# Reading the interface between a minibinder and a Rothia glycosyltransferase

The target, a glycosyltransferase from Rothia, possibly a single domain: MERLGEKKPVIQFVGRYGPEKGLNRILESFAACAADFPEWVLRINGNGLEEEILAVEKYLAQLDPETAQRVELGGGLNAEEVIEHFAESSLAVMASDFEGLPTSFLDAMQVGTPLISYPSSWALREMVPEVGYLAEEPSVEALQEQMRLAMSDAELRAQKSALCLEKSRTFSPEDVVRRWENLFESIHR

The starting minibinder, 66 residues long: MDRLYRKFEKLLNKMKRNNKLLILGYEEAEEAAKEGKDAEEVLELIEEFIEEFEEQEEEGDYYYFQ

Structure prediction before any mutation:
Amino acid sequence: MERLGEKKPVIQFVGRYGPEKGLNRILESFAACAADFPEWVLRINGNGLEEEILAVEKYLAQLDPETAQRVELGGGLNAEEVIEHFAESSLAVMASDFEGLPTSFLDAMQVGTPLISYPSSWALREMVPEVGYLAEEPSVEALQEQMRLAMSDAELRAQKSALCLEKSRTFSPEDVVRRWENLFESIHR
Amino acid sequence: MDRLYRKFEKLLNKMKRNNKLLILGYEEAEEAAKEGKDAEEVLELIEEFIEEFEEQEEEGDYYYFQ
């Protein structure tokens, strides 16, 4: 388990800049409420195609300068750096169009960093409400609503953080292997 | 020992080398089983999932740069 200690008012995204990852929706959602939460920063780490990176930069250039300064574009991170970034951050965010449980969710959870996410998969819909903030629909407005809730209520964030750590402990290799074995037995005749 | 059981053990051992792959693969398999897929279909899905996971890791898509 990584440290639970001091967390900064940062919403951390780690991932490719691909359109399926929903970075434009994350940017729009943060920009829509950033003025109400002047201490908060959206921090973006990852890689993308040149055209995807340019699209993000173009969007930022259109924002009011004070808001744009609170969006940090970083580069790629190695495995240790990803864990450190989530550990220092109060929140993680994803707005993917599809997929199962994203790996950065697992990284954030193990260091007590709640996820703000779209309802984009069965696994996310089942798990995120307990340990994070699930948008009711895949829209900018719904994601913004969850961002506002997450940024405004430090006590709820602390409760979600503790639940992340508790949930992460259920993912030990031994426990997950046992789940695999049970599943295979149940579907193999 | 039947072939599906051997395939399962082989894939499980491969996934055990990376806990994230183990966890995410399980979620994929559980969803497929709930959709009614049988053991052979699930294992085929997991083979494809492992390949995609390894490709994404190589590209640094959502894990890390090395």

Binder helices 1 and 3 lie against the target helix bearing Trp180 and Phe184. Helix 2 runs between that helix and target Leu101, Leu106 and Trp122, while the binder's tail reaches toward Thr103 and Asp107. All structures and binding effects described here are computed, not measured. Each step mutates the parent sequence, meaning the best design so far, and is compared with it.

## Around target Thr103 and Asp107

Step 1 makes Lys20Arg, Tyr63Ser and Tyr64Arg. Lys20 forms a salt bridge with target Asp107 and touches Thr103 and Leu106; the tyrosines cover Thr103, Asn78, Val82 and Asp107. The variant ranks lower. Arg20 keeps only the bridge, and the new tail residues merely graze the target, so lost aromatic packing is a likely cost.

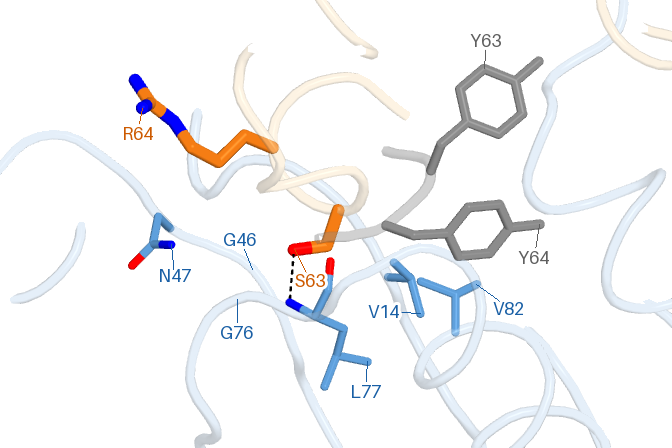
Tyr63Ser and Tyr64Arg near target Val82 and Leu77, with the old binder overlaid on the new pose (old side chains gray, new orange, target blue). In every panel, a dashed line is a polar contact in that particular model; the text goes by what most predictions agree on, which may be fewer bonds.

Step 2 combines Lys20Met at that salt bridge, Glu31Gly against target Trp122, and Asp61Val, which has no steady contact. This is a poorer predicted binder. Met20 preserves packing but cannot pair with Asp107, and glycine nearly abandons Trp122; either could matter.

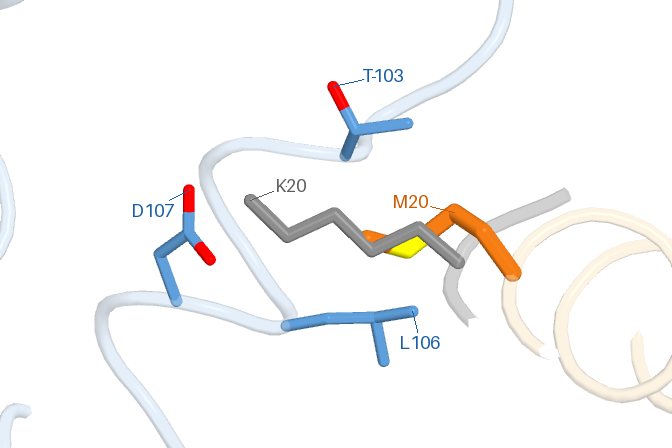
Lys20Met beside target Thr103, Leu106 and Asp107.

Step 3 tries Lys20Ile, Leu22Tyr and Tyr62Asp. Tyr62 only brushes target Gly15, while Leu22 nestles among Pro173, Val176, Val177 and Trp180. The calculation strongly disfavors the set. It finds no reliable pose, so crowding by Tyr22 or loss of Lys20's charge remains conjecture.

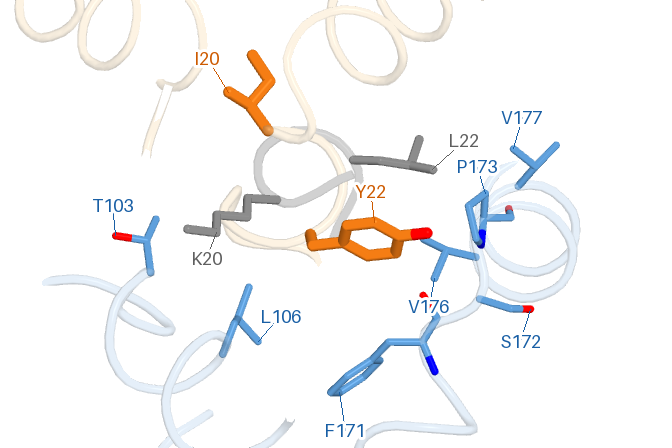
Leu22Tyr and Lys20Ile, overlaid on the parent's pose, near target Val176 and Leu106.

## Helix 2 between target Trp122 and Trp180

Step 4 introduces Glu9Arg, Tyr26Phe and Glu27Phe. Glu9 has no steady partner, Tyr26 lies against target Arg179, Trp180 and Leu183, and Glu27 skims Trp122, Ala123 and Met127. The mutations are predicted to stabilize the complex and are carried forward. Arg9 pairs with target Glu181, Phe26 keeps the tyrosine's contacts, and Phe27 settles among Leu101, Ala123, Met127 and Phe171. That hydrophobic pocket plausibly suits a ring better than a carboxylate, though no mutation is tested alone.

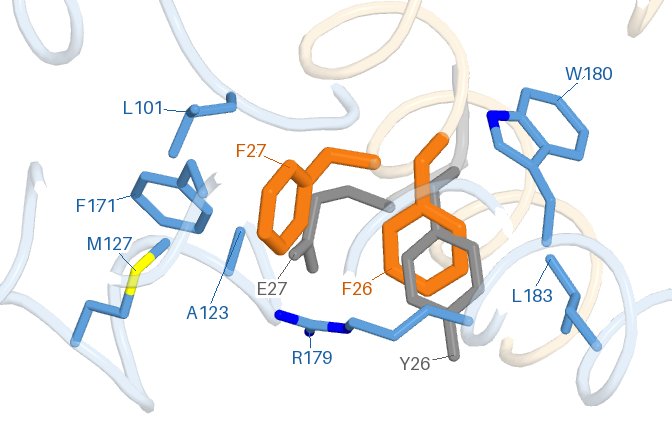
Glu27Phe and Tyr26Phe with target Leu101, Met127, Phe171 and Trp180.

Step 5 makes Lys20Met, Glu31Ala and Lys34Gly. Lys20 still pairs with target Asp107; the others touch Trp122, with Glu31 also hydrogen bonding to its backbone. The design ranks far lower. The bridge, that bond and position 34's contact disappear, and glycine may also loosen the helix.

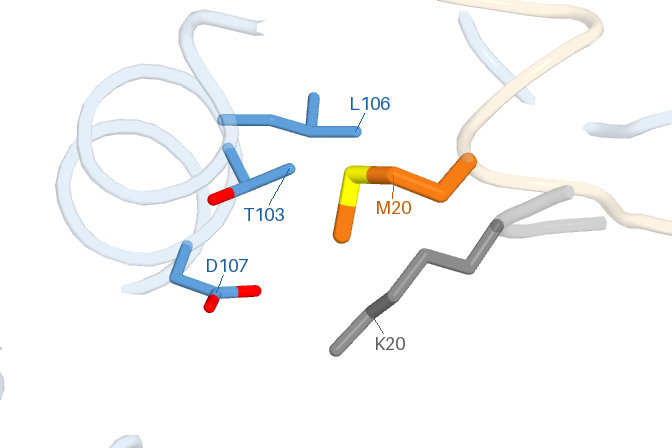
Lys20Met with target Asp107, Thr103 and Leu106.

Step 6 brings Gly25Ala, Lys34Arg and Tyr62Ile. Gly25 scarcely reaches target Trp180, Lys34 rests on Trp122, and Tyr62 grazes Arg16. This better predicted binder becomes the parent sequence. Ala25 meets Trp180, Arg34 stays on Trp122, and Ile62 contacts Thr103, including through a backbone hydrogen bond. Binder Tyr63 gains target Ala79, Ser104 and Asp107. Closer packing and alanine's preference for helices may both contribute.

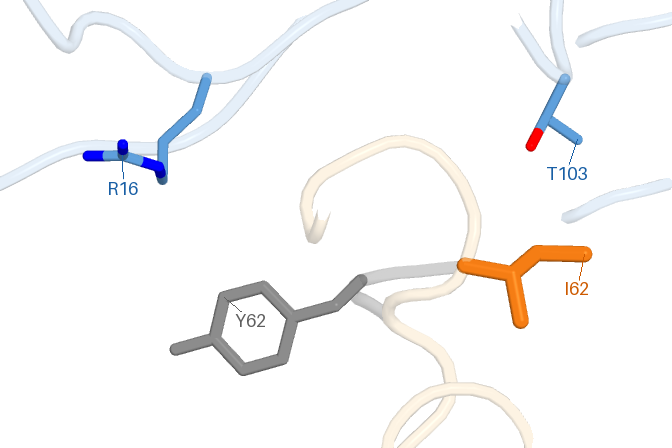
Tyr62Ile near target Arg16 and Thr103.

## The two ends of the binder

Step 7 tests Tyr5Glu, Ala39Val and Gln66Asn. Tyr5 touches target Phe184, Ala39 touches Ile187 and His188, and Gln66 hydrogen bonds to Lys21, Leu101 and Thr103. The ranking is essentially unchanged, so the parent stays. The replacements keep those contacts, which may explain the tolerance, although Ile62 leaves target Thr103.

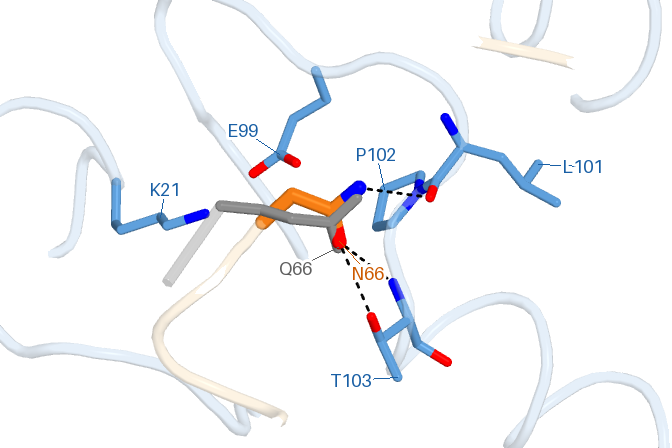
Gln66Asn among target Lys21, Leu101 and Thr103.

Step 8 makes Asp2Tyr, Phe8Met and Tyr64Gln. Asp2 hydrogen bonds to target His188, and Phe8 spans Trp180, Glu181 and Phe184. Tyr64 now covers target Val14, Gly15, Arg16 and Gly46 and bonds to Leu77's backbone. The changes are predicted to destabilize the complex. Tyr2 has no steady contact, Met8 shifts off Trp180, and Gln64 retains only Arg16, suggesting that the original rings offer useful breadth.

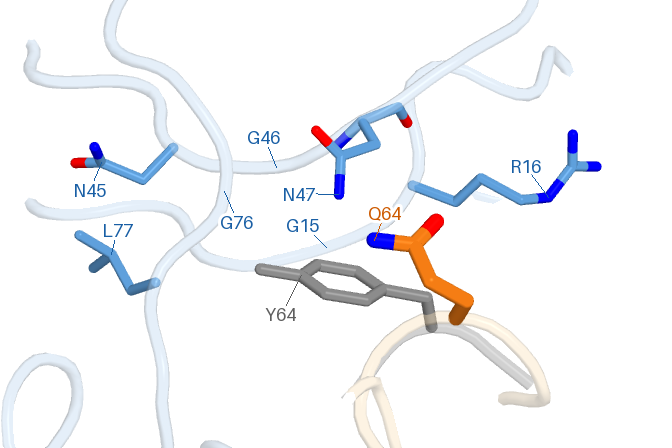
Tyr64Gln beside target Gly15, Arg16, Gly46 and Leu77.

## The loops at target Gly100 and Phe171

Step 9 joins Gln66Asn with Asn19Gln and Glu28Tyr. Asn19 bonds to target Phe171's backbone and touches Pro173; Glu28 hardly reaches Gly100. The calculation has no clear preference. Gln19 preserves its contacts and Tyr28 meets target Glu99, but binder Glu35 also nears that like charge, perhaps offsetting any gain.

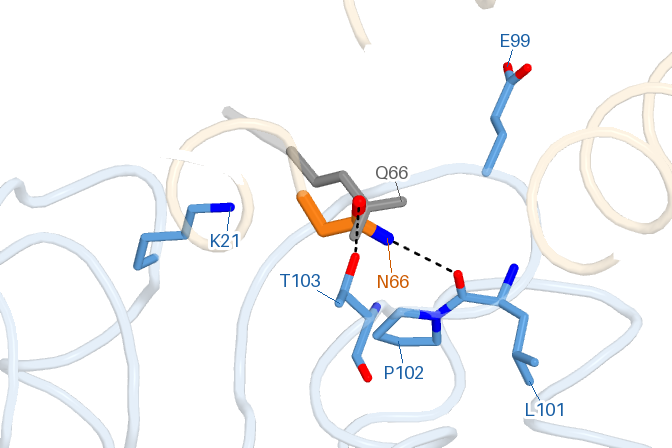
Gln66Asn with target Leu101, Pro102 and Thr103.

Step 10 repeats Glu28Tyr and Gln66Asn alongside Glu52Arg, a helix 3 position without steady target contact. It ranks level with the parent. Tyr28 only skims target Gly100, Arg52 finds no partner, and Asn66 keeps the hydrogen bonds, so little new interface forms.

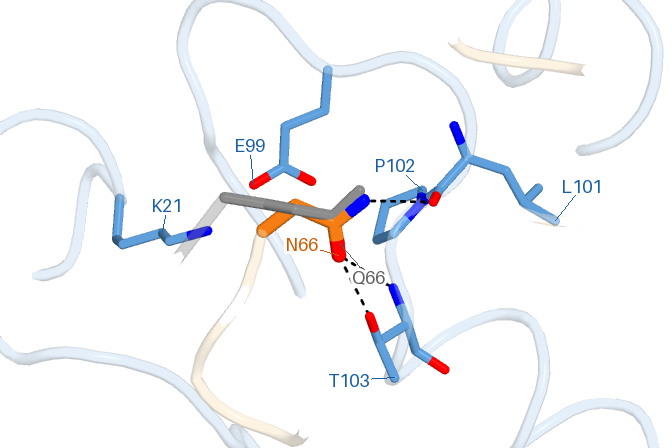
Gln66Asn near target Lys21 and Thr103.

## The helical face at target Val176 and Trp180

Step 11 makes Leu12Phe, Leu22Val and Glu28Asp. Both leucines touch target Trp180, with Leu12 also on Val177 and Leu22 on Val176; Glu28 is peripheral. The result is a much poorer predicted binder. The replacements keep their partners, but binder Phe8, Lys16 and Asn19 lose contacts along the same target helix. Altered side-chain shapes may disturb how the helices seat.

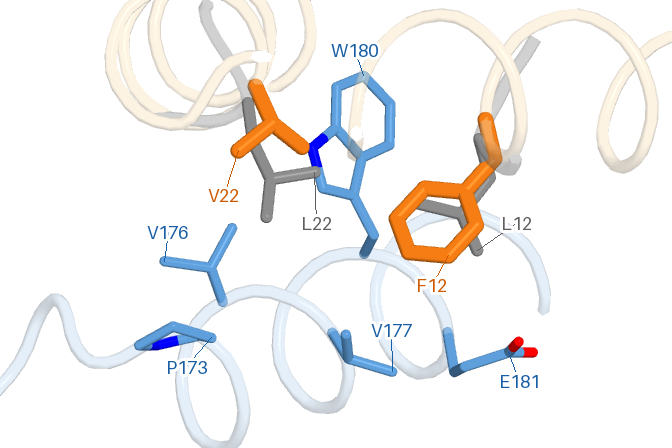
Leu22Val and Leu12Phe against target Val176, Val177 and Trp180.

Step 12 revisits Asn19Gln, by target Phe171, and Gln66Asn, by Thr103, adding Glu35Lys, which lacks a steady partner. Predicted binding is about the same. Both amides keep their hydrogen bonds and Lys35 stays free, suggesting that either amide length serves.

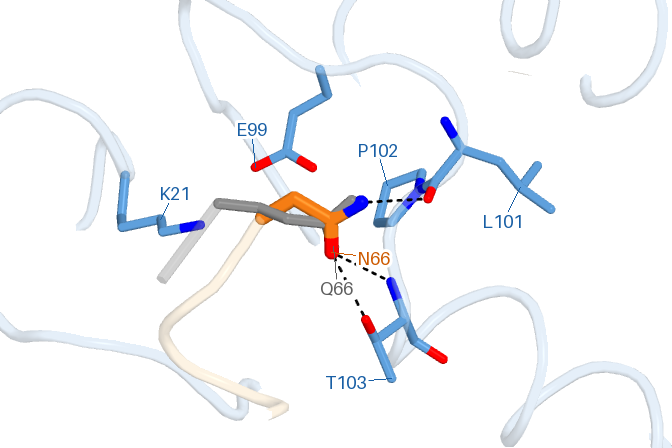
Gln66Asn beside target Lys21, Leu101 and Thr103.

Step 13 tries Phe26Val, Glu31Asp and Tyr63Gln. Phe26 lies on target Arg179, Trp180 and Leu183, Glu31 meets Ser121 and Trp122, and Tyr63 spreads from Val14 to Asp107. The ranking hardly moves. Val26 keeps Trp180, Asp31 keeps Trp122 without the hydrogen bond, and Gln63 bonds to Leu77's backbone. A new salt bridge from binder Glu30 to target Arg179 may help compensate.

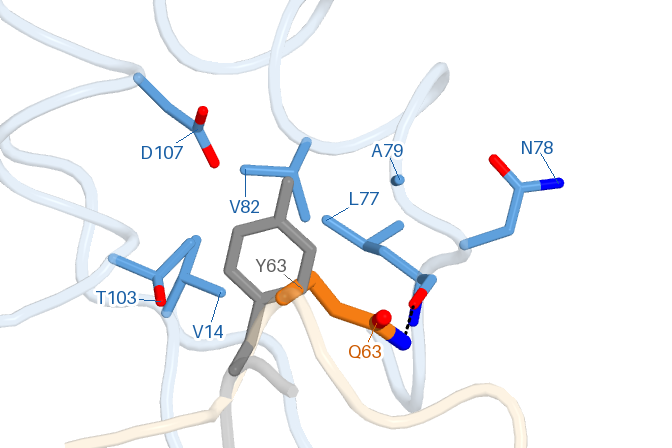
Tyr63Gln near target Leu77, Asn78 and Val82.

## From target Leu101 to Trp122

Step 14 combines Leu24Tyr, Glu31Arg and Arg34Gln. Leu24 sits among target Leu101, Thr103 and Leu106, while the other two touch Trp122. The set is strongly disfavored by the calculation. Tyr24 adds a bond to Pro102's backbone, but binder Phe27 loses Leu101 and Gln34 nearly leaves Trp122. The bulkier ring may displace its neighbor.

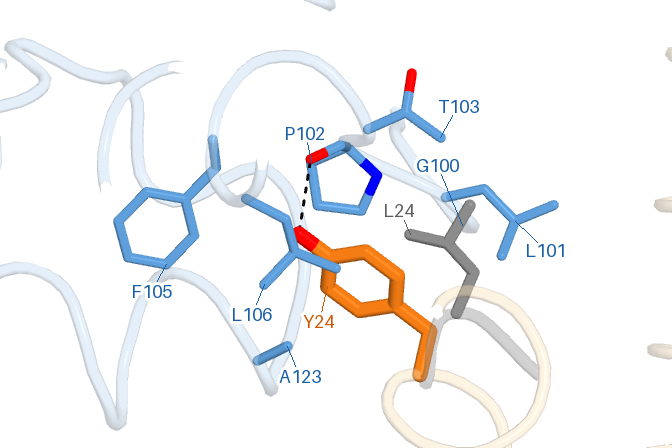
Leu24Tyr among target Leu101, Pro102 and Leu106.

Step 15 makes Leu24Asp and Arg34Glu at those same sites, plus Ala29Gly against target Trp180. It is predicted to destabilize the complex greatly. All three replacements make only glancing contact, and binder Ala25 loses Trp180. Aspartate probably suits the leucine-lined patch poorly, and glycine removes both packing and helix support.

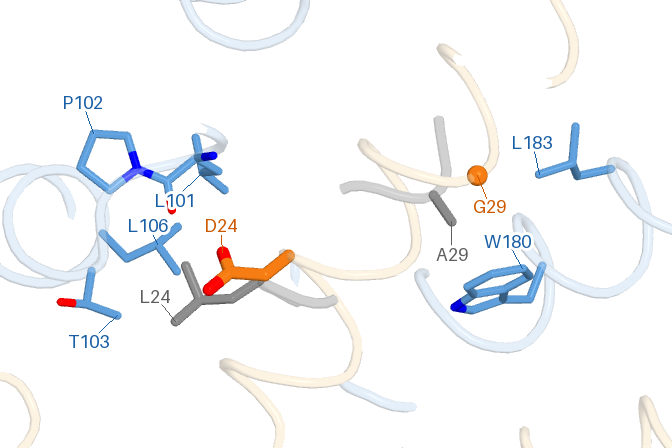
Leu24Asp and Ala29Gly near target Leu101, Leu106 and Trp180.

Step 16 combines Asn19Gln, beside target Phe171, with the reversions Phe26Tyr, on Trp180, and Phe27Glu, in the Met127 pocket. It ranks far lower. Gln19 and Tyr26 keep their contacts, whereas Glu27 retains only target Leu101. Since Gln19 appears tolerated elsewhere, and position 26 accepts even valine, losing Phe27 is the likeliest cause.

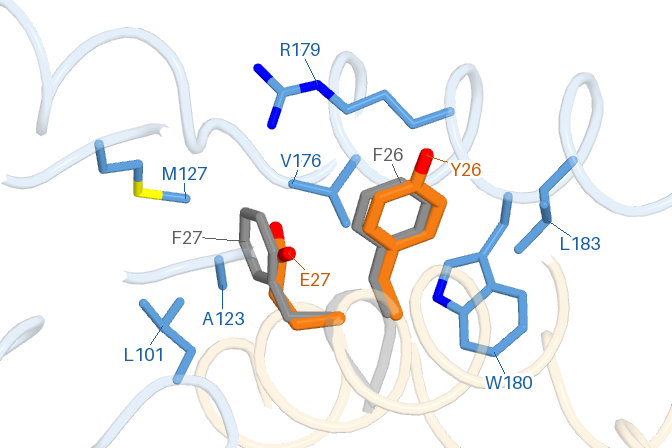
Phe27Glu and Phe26Tyr with target Leu101, Met127 and Trp180.

## Around target Trp180 and Glu181

Step 17 makes Phe8Trp, Leu22Ile and Ile23Leu. Phe8 and Leu22 flank target Trp180, and Ile23 touches Leu106, Phe171 and Val176. These conservative mutations give a much poorer predicted binder. Each keeps its partners, so the contacts explain little, although binder Leu12 loses Val177 and Ala25 loses Trp180. As with Val22, branching near the backbone may fit badly.

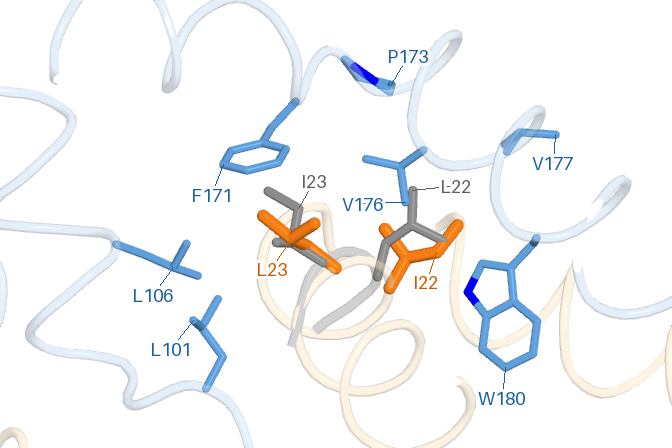
Leu22Ile and Ile23Leu beside target Leu106, Val176 and Trp180.

Step 18 tests Arg9Phe, Ala29Thr and Arg34Leu, whose original residues meet target Glu181, Trp180 and Trp122, respectively. The calculation disfavors the variant. All remain in contact and Thr29 adds Leu183, but the Glu181 salt bridge and binder Glu31's bond to Trp122 vanish. Extra nonpolar contact apparently does not repay those losses.

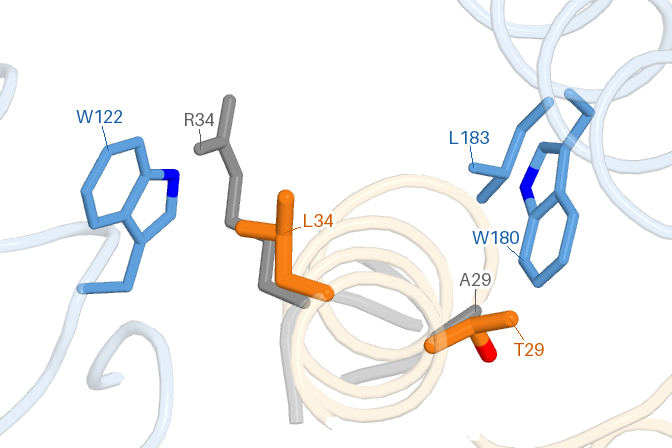
Ala29Thr and Arg34Leu with target Trp180, Leu183 and Trp122.

## What this target wants

The best design comes from step 6. It carries Glu9Arg, Gly25Ala, Tyr26Phe, Glu27Phe, Lys34Arg and Tyr62Ile, and ranks far above the start, with a confidently predicted interface.

Its sequence: MDRLYRKFRKLLNKMKRNNKLLILAFFEAEEAAREGKDAEEVLELIEEFIEEFEEQEEEGDIYYFQ

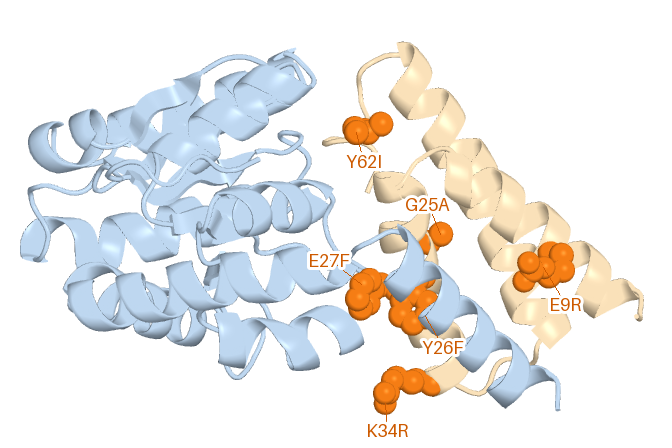
The final complex, with the target pale blue, the binder pale orange and changed side chains as orange spheres.

The predictions favor a closely fitted hydrophobic core on the binder: Phe8, Leu12, Leu22, Ala25 and Ala29 around target Trp180, Ile23 and Leu24 against Leu106, and Phe27 in the pocket by Met127 and Phe171. At the edges they favor positive charges, with Arg9 facing target Glu181, Lys20 facing Asp107 and Arg34 lying on Trp122. They also favor an acidic residue at binder position 31 and a broad tyrosine at 64.

Binder positions 5, 19, 26, 28, 35, 39, 52 and 66 appear more forgiving, and position 63 accepts glutamine. The calculation disfavors designs with acids at 24 or 27, glycines in helix 2, or reshaped core residues, even when the swap looks conservative. Because mutations come in groups, each of these preferences is an inference.